The target was a TF-B3 domain-containing protein from Crotonoideae.

Target sequence, possibly a single domain of the protein: MSSSTPSDHSSSSLPIFCKSLTIVDVEKKLSVPTKALKHLPSFGDNHHLYIEAMDDRGYFWSFQCSIRRNGHPKPTLSSRTWLPFVRYRNLTVGDTIKLYKEYDHFTGVNYKIQVDIIRKN

Starting antibody Fv, with heavy (HC) and light (LC) chains each numbered sequentially: VH: QVQLVESGGGLVKPGGSLRLSCAASGFTYFDMQMTWIRQAPGQGLEWVSYINLIVDLKYYADSVKGRFTISRDNAKNSLFLQMNSLRVEDTAVYYCARNGRYNSLDVWGQGTTVTVSS VL: DIQMTQSPSSLSASVGDRVTITCRASQSIKKFLNWYQQKPGKAPKLLIYAADKLESGVPSRFSGSGSGTDFTLTISSLQPEDFATYYCQQGKYFSSLTFGQGTRLEIK

Predicted complex (target, then binder):
Amino acid sequence: MSSSTPSDHSSSSLPIFCKSLTIVDVEKKLSVPTKALKHLPSFGDNHHLYIEAMDDRGYFWSFQCSIRRNGHPKPTLSSRTWLPFVRYRNLTVGDTIKLYKEYDHFTGVNYKIQVDIIRKN
Amino acid sequence: QVQLVESGGGLVKPGGSLRLSCAASGFTYFDMQMTWIRQAPGQGLEWVSYINLIVDLKYYADSVKGRFTISRDNAKNSLFLQMNSLRVEDTAVYYCARNGRYNSLDVWGQGTTVTVSS
Amino acid sequence: DIQMTQSPSSLSASVGDRVTITCRASQSIKKFLNWYQQKPGKAPKLLIYAADKLESGVPSRFSGSGSGTDFTLTISSLQPEDFATYYCQQGKYFSSLTFGQGTRLEIK
Repeated sequence: MSSSTPSDHSSSSLPIFCKSLTIVDVEKKLSVPTKALKHLPSFGDNHHLYIEAMDDRGYFWSFQCSIRRNGHPKPTLSSRTWLPFVRYRNLTVGDTIKLYKEYDHFTGVNYKIQVDIIRKN
Repeated sequence: QVQLVESGGGLVKPGGSLRLSCAASGFTYFDMQMTWIRQAPGQGLEWVSYINLIVDLKYYADSVKGRFTISRDNAKNSLFLQMNSLRVEDTAVYYCARNGRYNSLDVWGQGTTVTVSS
Repeated sequence: DIQMTQSPSSLSASVGDRVTITCRASQSIKKFLNWYQQKPGKAPKLLIYAADKLESGVPSRFSGSGSGTDFTLTISSLQPEDFATYYCQQGKYFSSLTFGQGTRLEIK
């Protein structure tokens, strides 16, 4: 039998989600994969919460995450908070974003957003 | 480039109120986070308050919480610090500043002086 | 809150000297350490961000180093205009942007 030690927490470096951006993601709002919900703060009775994330250039962003309660819950980052990031990073269709969750002993959960730009000539 | 100019300082008695303003010019769409810092005479720098202008998220130092309120008038590109129930220990030069990379404060105003004295 | 401790509180040095100022955080702030210069009667000016990155327009004699809890600001060849007070500031915990108490640099 295998005697591996799977209790290693190095997997905490895995992203909550990784997504190639669609035209709607670039022009309107970010559709967040539903499987990421378990890694986000609880909405409770609210329809919105804020995700404080640092990007890979050292800037902090506050994304308003909204969830649809009718039918399938579908989290999105609202255009008002998401599109400034798209413009700042000059994101286009096919570029990839990754959202990471980190635990800080002092402040609790922190998020990071990483961008992988794909340039086609 | 972004420039910041504070105003509204002055002499006030303990328990009184003042409203500080920070006028901004040269704003870009990256100018989303602002901070108030103060410096008492002969003392170091003390962080006072923070605002994220997009989501109206605010934080306050414990020494001012419940007495000071940070806000913005987007129509006039102005940041405000409403200071109520002032104490002698609030006497300081007050600066507004922009938050940049790594939460560095990369643009500062010239400061406005608040004196709280009976 | 994170305590930021600078050392020394003050020092005197001659033009041309190499000057080193240290800053210690009470817990890891990774590279979220920023340095400022303040001259009498003036607002502070950003010198170094992210521990070791020189802000635009700052002379190259200024440099920063460190990560985690221990950080250093170095002036490689002191100039008369470097008379000022220097502050470190942590930027990792944006709900409380704590400063060090300052280091007064006097030029002989």

All structures and effects on binding described here were computed by a prediction model, and none was measured in the laboratory.

## Variant 1: LC Y93A

LC Y93A, in CDR-L3, was predicted to be harmless. The tyrosine had packed against target Thr107, whereas alanine touched the neighboring Phe106. The large ring appeared dispensable beside this target loop, but removing it brought no advantage, and the starting Fv remained the working design.

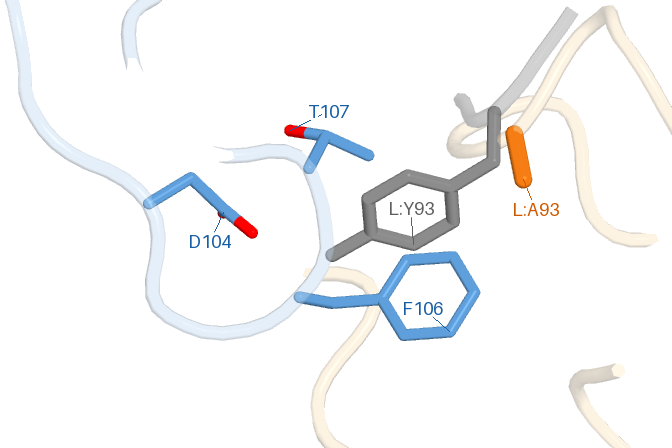
LC Y93A is shown near target Asp104, Phe106 and Thr107, with the old side chain gray, the new one orange and target residues blue. In every panel, a dashed line is a polar contact in that particular model; the text goes by what most predictions agree on, which may be fewer bonds.

## Variant 2: HC D31P

HC D31P was predicted to be helpful and entered the working design. Neither residue at this CDR-H1 position made a steady target contact. Elsewhere, HC Asn52 gained a hydrogen bond to target Ser62, and HC Met32 lost its packing against target Trp61 and Pro84. Proline restricts the backbone, so it may have acted indirectly by shaping the loop.

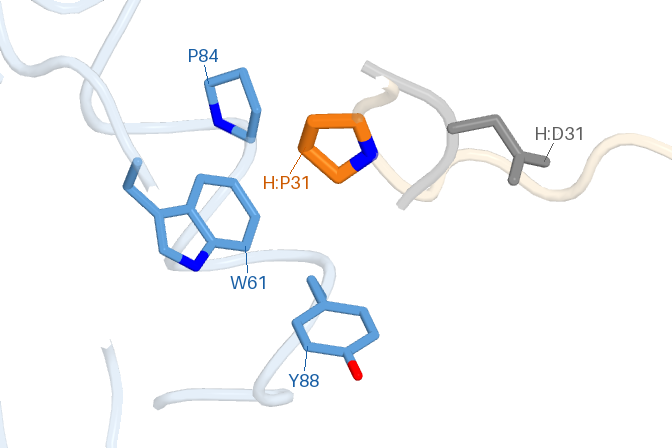
HC D31P is shown with target Trp61, Pro84 and Tyr88, with the old binder laid onto the new pose.

## Variant 3: HC N52E

The CDR-H2 mutation HC N52E was predicted to be harmless and was not retained. Glutamate packed against target Ser62 in place of asparagine's hydrogen bond, while HC Ile54 gained contact with target Pro84. Either that bond contributed little or the new packing offset its loss.

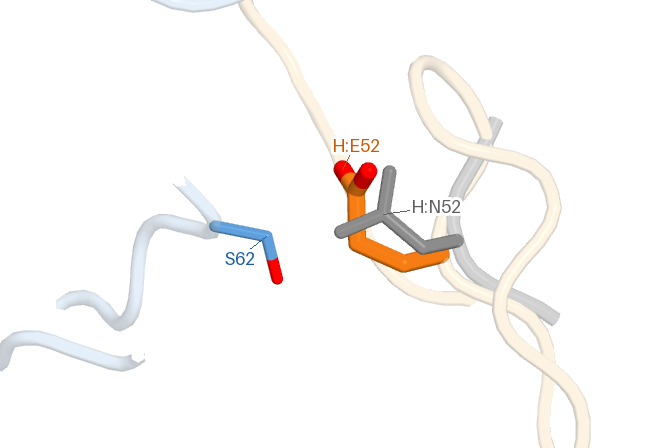
HC N52E is shown beside target Ser62.

## Variant 4: HC N103F

HC N103F, in CDR-H3, was predicted to be very harmful and was discarded. Phenylalanine packed against target Phe60, as asparagine had, but the pose shifted. HC Phe30 lost target Tyr59 and Tyr88, and HC Asn52 lost its bond to target Ser62. New packing of HC Met32 on target Trp61 and HC Gln33 on Phe60 did not compensate. The rigid ring may have fitted only by displacing the antibody.

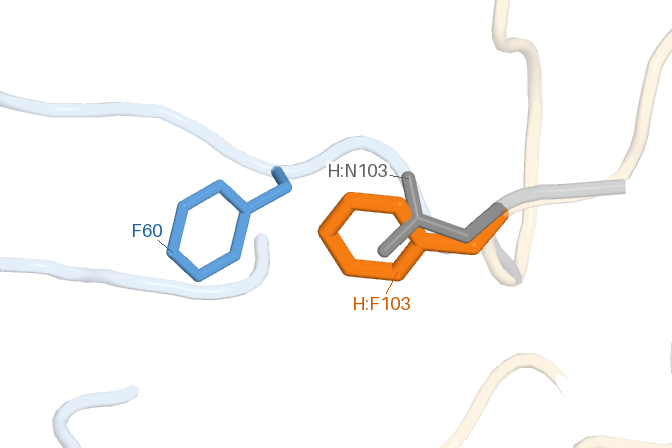
HC N103F is shown beside target Phe60.

## Variant 5: HC Y102L

HC Y102L was also predicted to be very harmful and was dropped. This CDR-H3 tyrosine had packed against target Gly58 and formed a backbone-to-backbone hydrogen bond with it. With leucine, no reliable binding arrangement emerged. Glycine leaves the backbone exposed, a surface that a flat ring may cover better than a branched side chain.

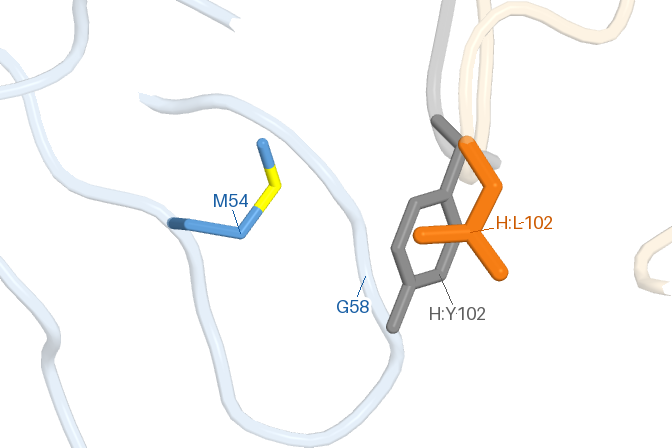
HC Y102L is shown with target Met54 and Gly58.

## Variant 6: LC Y93E

LC Y93E was predicted to be harmless, and the working design stayed unchanged. Here the tyrosine had hydrogen-bonded to target Asp104 and packed against Phe106 and Thr107, while glutamate held no lasting contact. LC Lys92 gained packing on target Thr107, and LC Lys30 lost its salt bridge to target Glu102. As with alanine, the tyrosine's contacts seemed expendable.

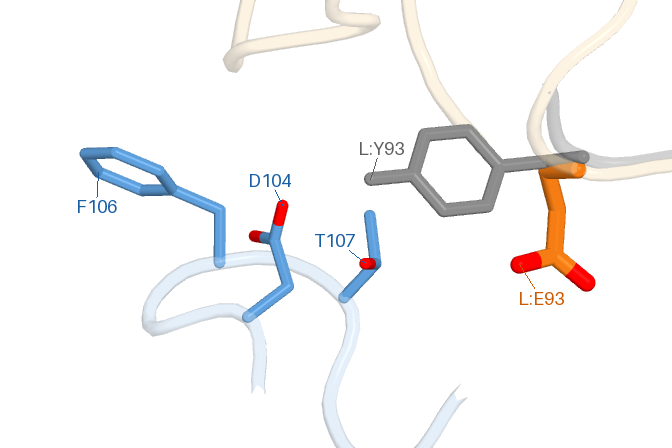
LC Y93E is shown with target Asp104, Phe106 and Thr107.

## Variant 7: LC Q27I

A helpful effect was predicted for LC Q27I, which joined HC D31P in the working design. Both residues at this CDR-L1 position packed against target Phe106, and HC Phe30 lost contact with target Tyr59. The gain probably reflected a better chemical match, since nonpolar isoleucine can cover an aromatic ring without burying a polar amide.

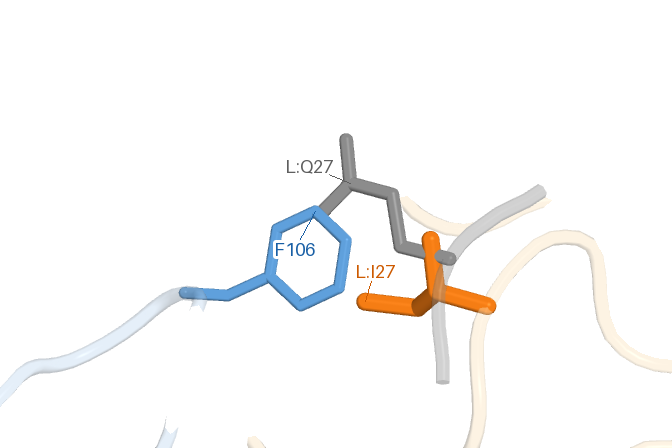
LC Q27I is shown beside target Phe106.

## Variant 8: HC N103R

HC N103R was predicted to be harmless and was not adopted from this variant. Arginine preserved the packing against target Phe60, although LC Phe94 lost its contacts with target Glu52 and Phe60. A long, flexible side chain was apparently easier to accommodate at HC position 103 than a rigid ring.

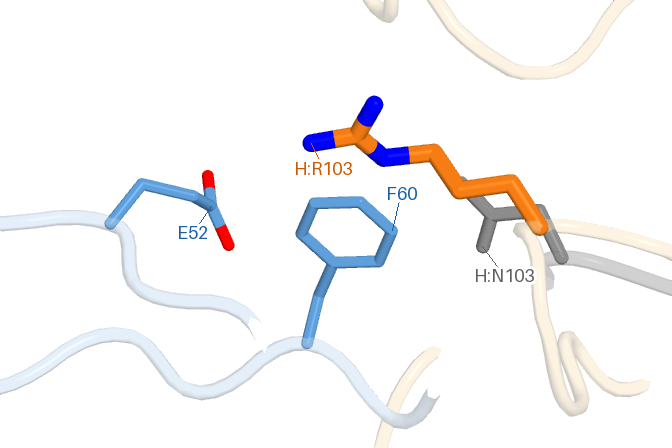
HC N103R is shown with target Glu52 and Phe60.

## Variant 9: HC Y102T

For HC Y102T the predicted effect was very harmful, and the tyrosine was kept. Threonine maintained the backbone hydrogen bond to target Gly58 but lost the packing against it, and HC Asn52 lost its bond to target Ser62. The backbone bond alone thus appeared insufficient, supporting a role for the ring itself.

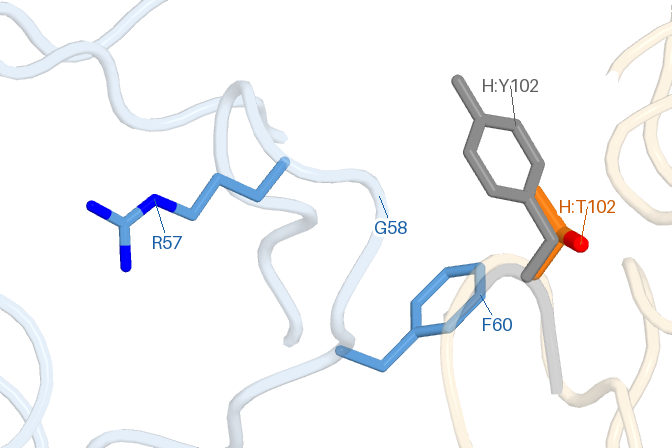
HC Y102T is shown with target Arg57, Gly58 and Phe60.

## Variant 10: HC V55I and LC F32Y

Together, HC V55I and LC F32Y were predicted to be harmful, and neither was retained. Both positions kept their target partners: Tyr50 and Ser62 for the CDR-H2 residue, and Met54 and Phe60 for the CDR-L1 residue. HC Tyr102 gained packing on target Met54, while LC Phe94 lost target Glu52. The extra methyl or hydroxyl group may have fitted poorly, but the contacts did not identify a cause.

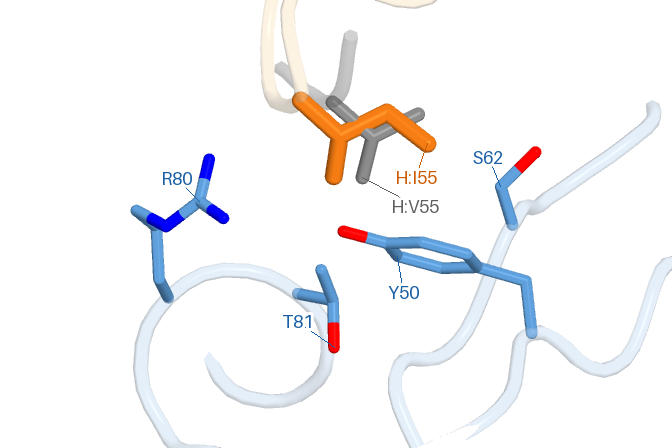
HC V55I is shown with target Tyr50, Ser62, Arg80 and Thr81.

## Variant 11: HC Y29F and HC P31V

The CDR-H1 pair HC Y29F and HC P31V was predicted to be harmful and was set aside. The tyrosine had packed on target Pro84 and hydrogen-bonded to Arg87, whereas phenylalanine made no steady contact. Proline touched target Trp61 in the working design, and valine reached both Trp61 and Tyr88.

In CDR-H2, HC Val55 lost target Tyr50 and Ser62, while HC Leu53 gained packing on target Trp61 and HC Asp56 a hydrogen bond to Tyr50. Loss of the hydroxyl, of proline's rigidity, or of both could have been responsible.

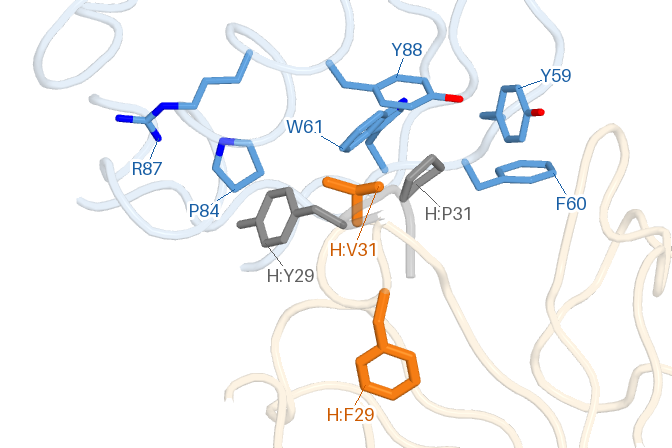
HC Y29F and HC P31V are shown with target Tyr59, Phe60, Trp61, Pro84, Arg87 and Tyr88.

## Variant 12: HC Y102N and LC Y93N

Combining HC Y102N with LC Y93N was predicted to be harmful, so neither was kept. HC Asn102 retained the backbone bond to target Gly58 without the packing. LC Asn93 only grazed target Phe106, giving up the tyrosine's contacts with Asp104 and Thr107. LC Lys30 gained a salt bridge to target Asp104, and LC Phe94 lost target Phe60. Earlier variants made the HC mutation the likelier cause, although it was not tested alone.

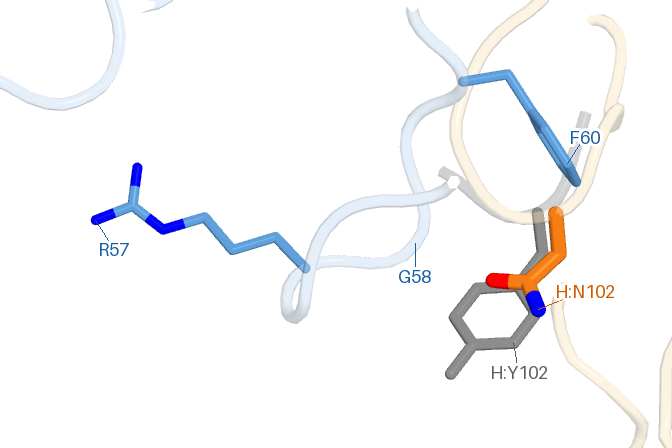
HC Y102N is shown with target Arg57, Gly58 and Phe60.

## Variant 13: LC F32Q

LC F32Q was predicted to be harmful and was rejected. Phenylalanine had packed against target Met54 and Phe60, with which glutamine made only marginal contact. New packing of HC Tyr102 on Met54 did not make up the difference. This hydrophobic patch appeared to need a broad, nonpolar partner.

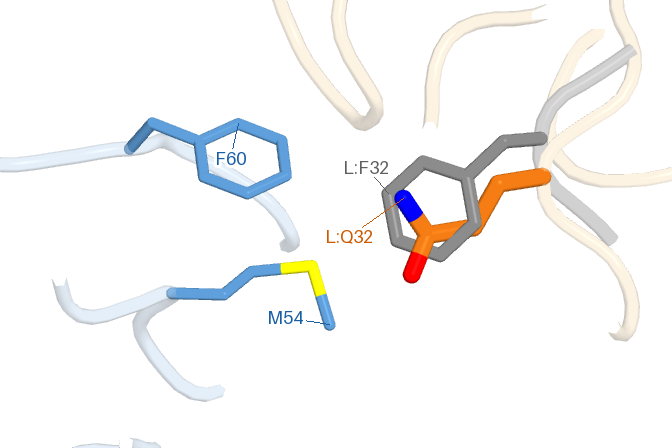
LC F32Q is shown with target Met54 and Phe60.

## Variant 14: HC N103E

The prediction for HC N103E was harmful, and the working design was left as it stood. Glutamate packed against target Phe60 just as asparagine had, so the contacts did not explain the result. Repulsion from nearby target Glu52 was one possibility, consistent with the tolerance for arginine at this position.

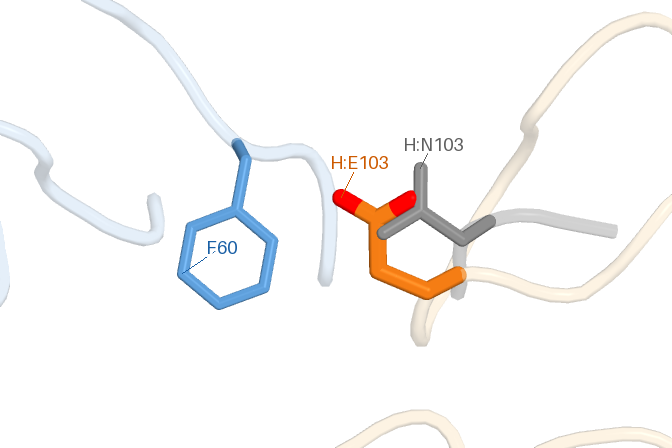
HC N103E is shown beside target Phe60.

## Variant 15: HC N103R and LC F94R

HC N103R and LC F94R were jointly predicted to be helpful, and both entered the working design. HC Arg103 kept the packing on target Phe60 and added a salt bridge to target Glu52. In CDR-L3, LC Arg94 gave up phenylalanine's contact with Phe60 but still packed against Glu52 and also formed a salt bridge with it. HC Phe30 regained target Tyr59, while HC Ile54 lost its packing on target Arg80 and Thr81.

Positive charge probably suited this acidic site better than a nonpolar ring. Because HC N103R alone had been neutral, the gain required LC F94R, but whether that mutation would have sufficed alone remained untested.

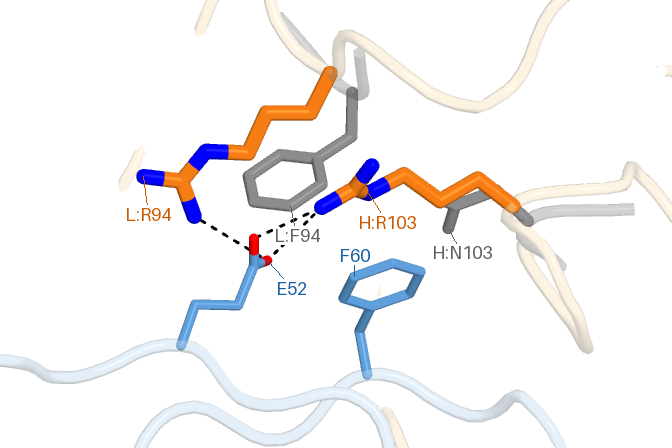
LC F94R and HC N103R are shown with target Glu52 and Phe60.

## Variant 16: HC Y29L

HC Y29L was predicted to be harmless and was not carried forward. Leucine lost the tyrosine's packing on target Pro84 and made no steady contact. HC Phe30 lost target Tyr59, Trp61 and Tyr88, HC Pro31 gained target Trp61, and HC Arg72 came close to the like-charged target Arg80. These changes did not account for the neutral outcome, which suggested some latitude in how CDR-H1 met the target.

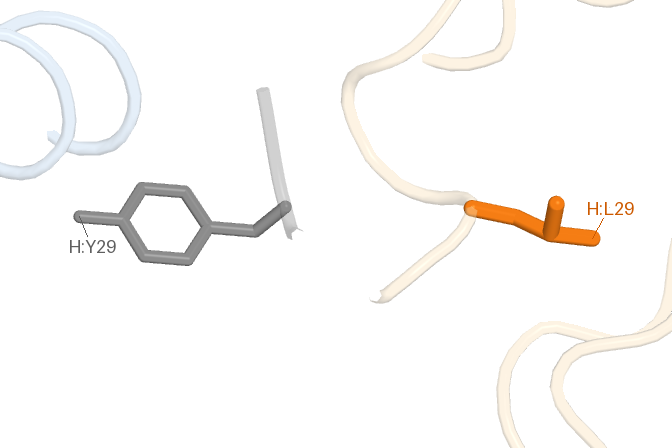
HC Y29L is shown with the old binder laid onto the new pose and no target residue close enough to be drawn.

## Final design and target preferences

The best design was variant 15, carrying HC D31P, HC N103R, LC Q27I and LC F94R. It was predicted to be a large improvement over the starting Fv, and its interface was modelled with confidence.

Final sequence: VH: QVQLVESGGGLVKPGGSLRLSCAASGFTYFPMQMTWIRQAPGQGLEWVSYINLIVDLKYYADSVKGRFTISRDNAKNSLFLQMNSLRVEDTAVYYCARNGRYRSLDVWGQGTTVTVSS VL: DIQMTQSPSSLSASVGDRVTITCRASISIKKFLNWYQQKPGKAPKLLIYAADKLESGVPSRFSGSGSGTDFTLTISSLQPEDFATYYCQQGKYRSSLTFGQGTRLEIK

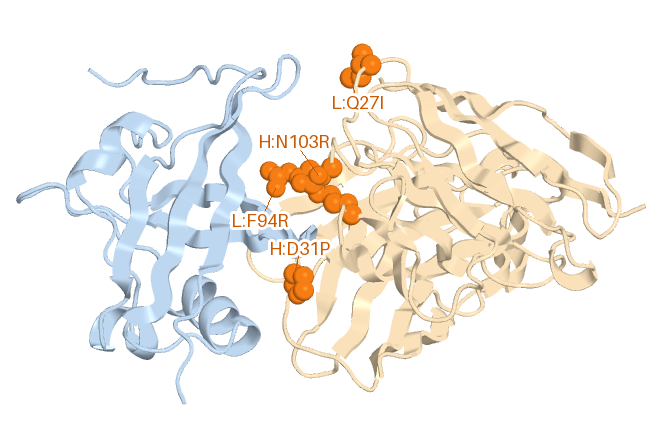
The whole final complex is shown with the target pale blue, the binder pale orange and side chains that differ from the start as orange spheres.

The predictions favored an interface centered on the target strands bearing Glu52, Met54, Gly58 and Phe60. They favored tyrosine at HC 102, for both packing and a backbone bond at Gly58, and phenylalanine at LC 32 against Met54 and Phe60. The preferred partners for target Glu52 were arginines at HC 103 and LC 94 together. Toward the edges, nonpolar isoleucine at LC 27 suited target Phe106, and proline was favored at HC 31, possibly for its effect on loop shape.

The final model also held hydrogen bonds from HC Gln33 to the target Phe60 backbone and from the HC Ile54 backbone to target Arg80. Salt bridges linked LC Lys30 and Lys92 to target Glu102 and Asp104, respectively. None of these binder residues was mutated, so their importance remained uncertain. HC 29, HC 52 and LC 93 tolerated the single mutations tried.

The predictions argued most strongly against leucine or threonine at HC 102 and phenylalanine at HC 103. They also disfavored glutamate at HC 103, near target Glu52, and glutamine at LC 32, where the target offered a hydrophobic surface.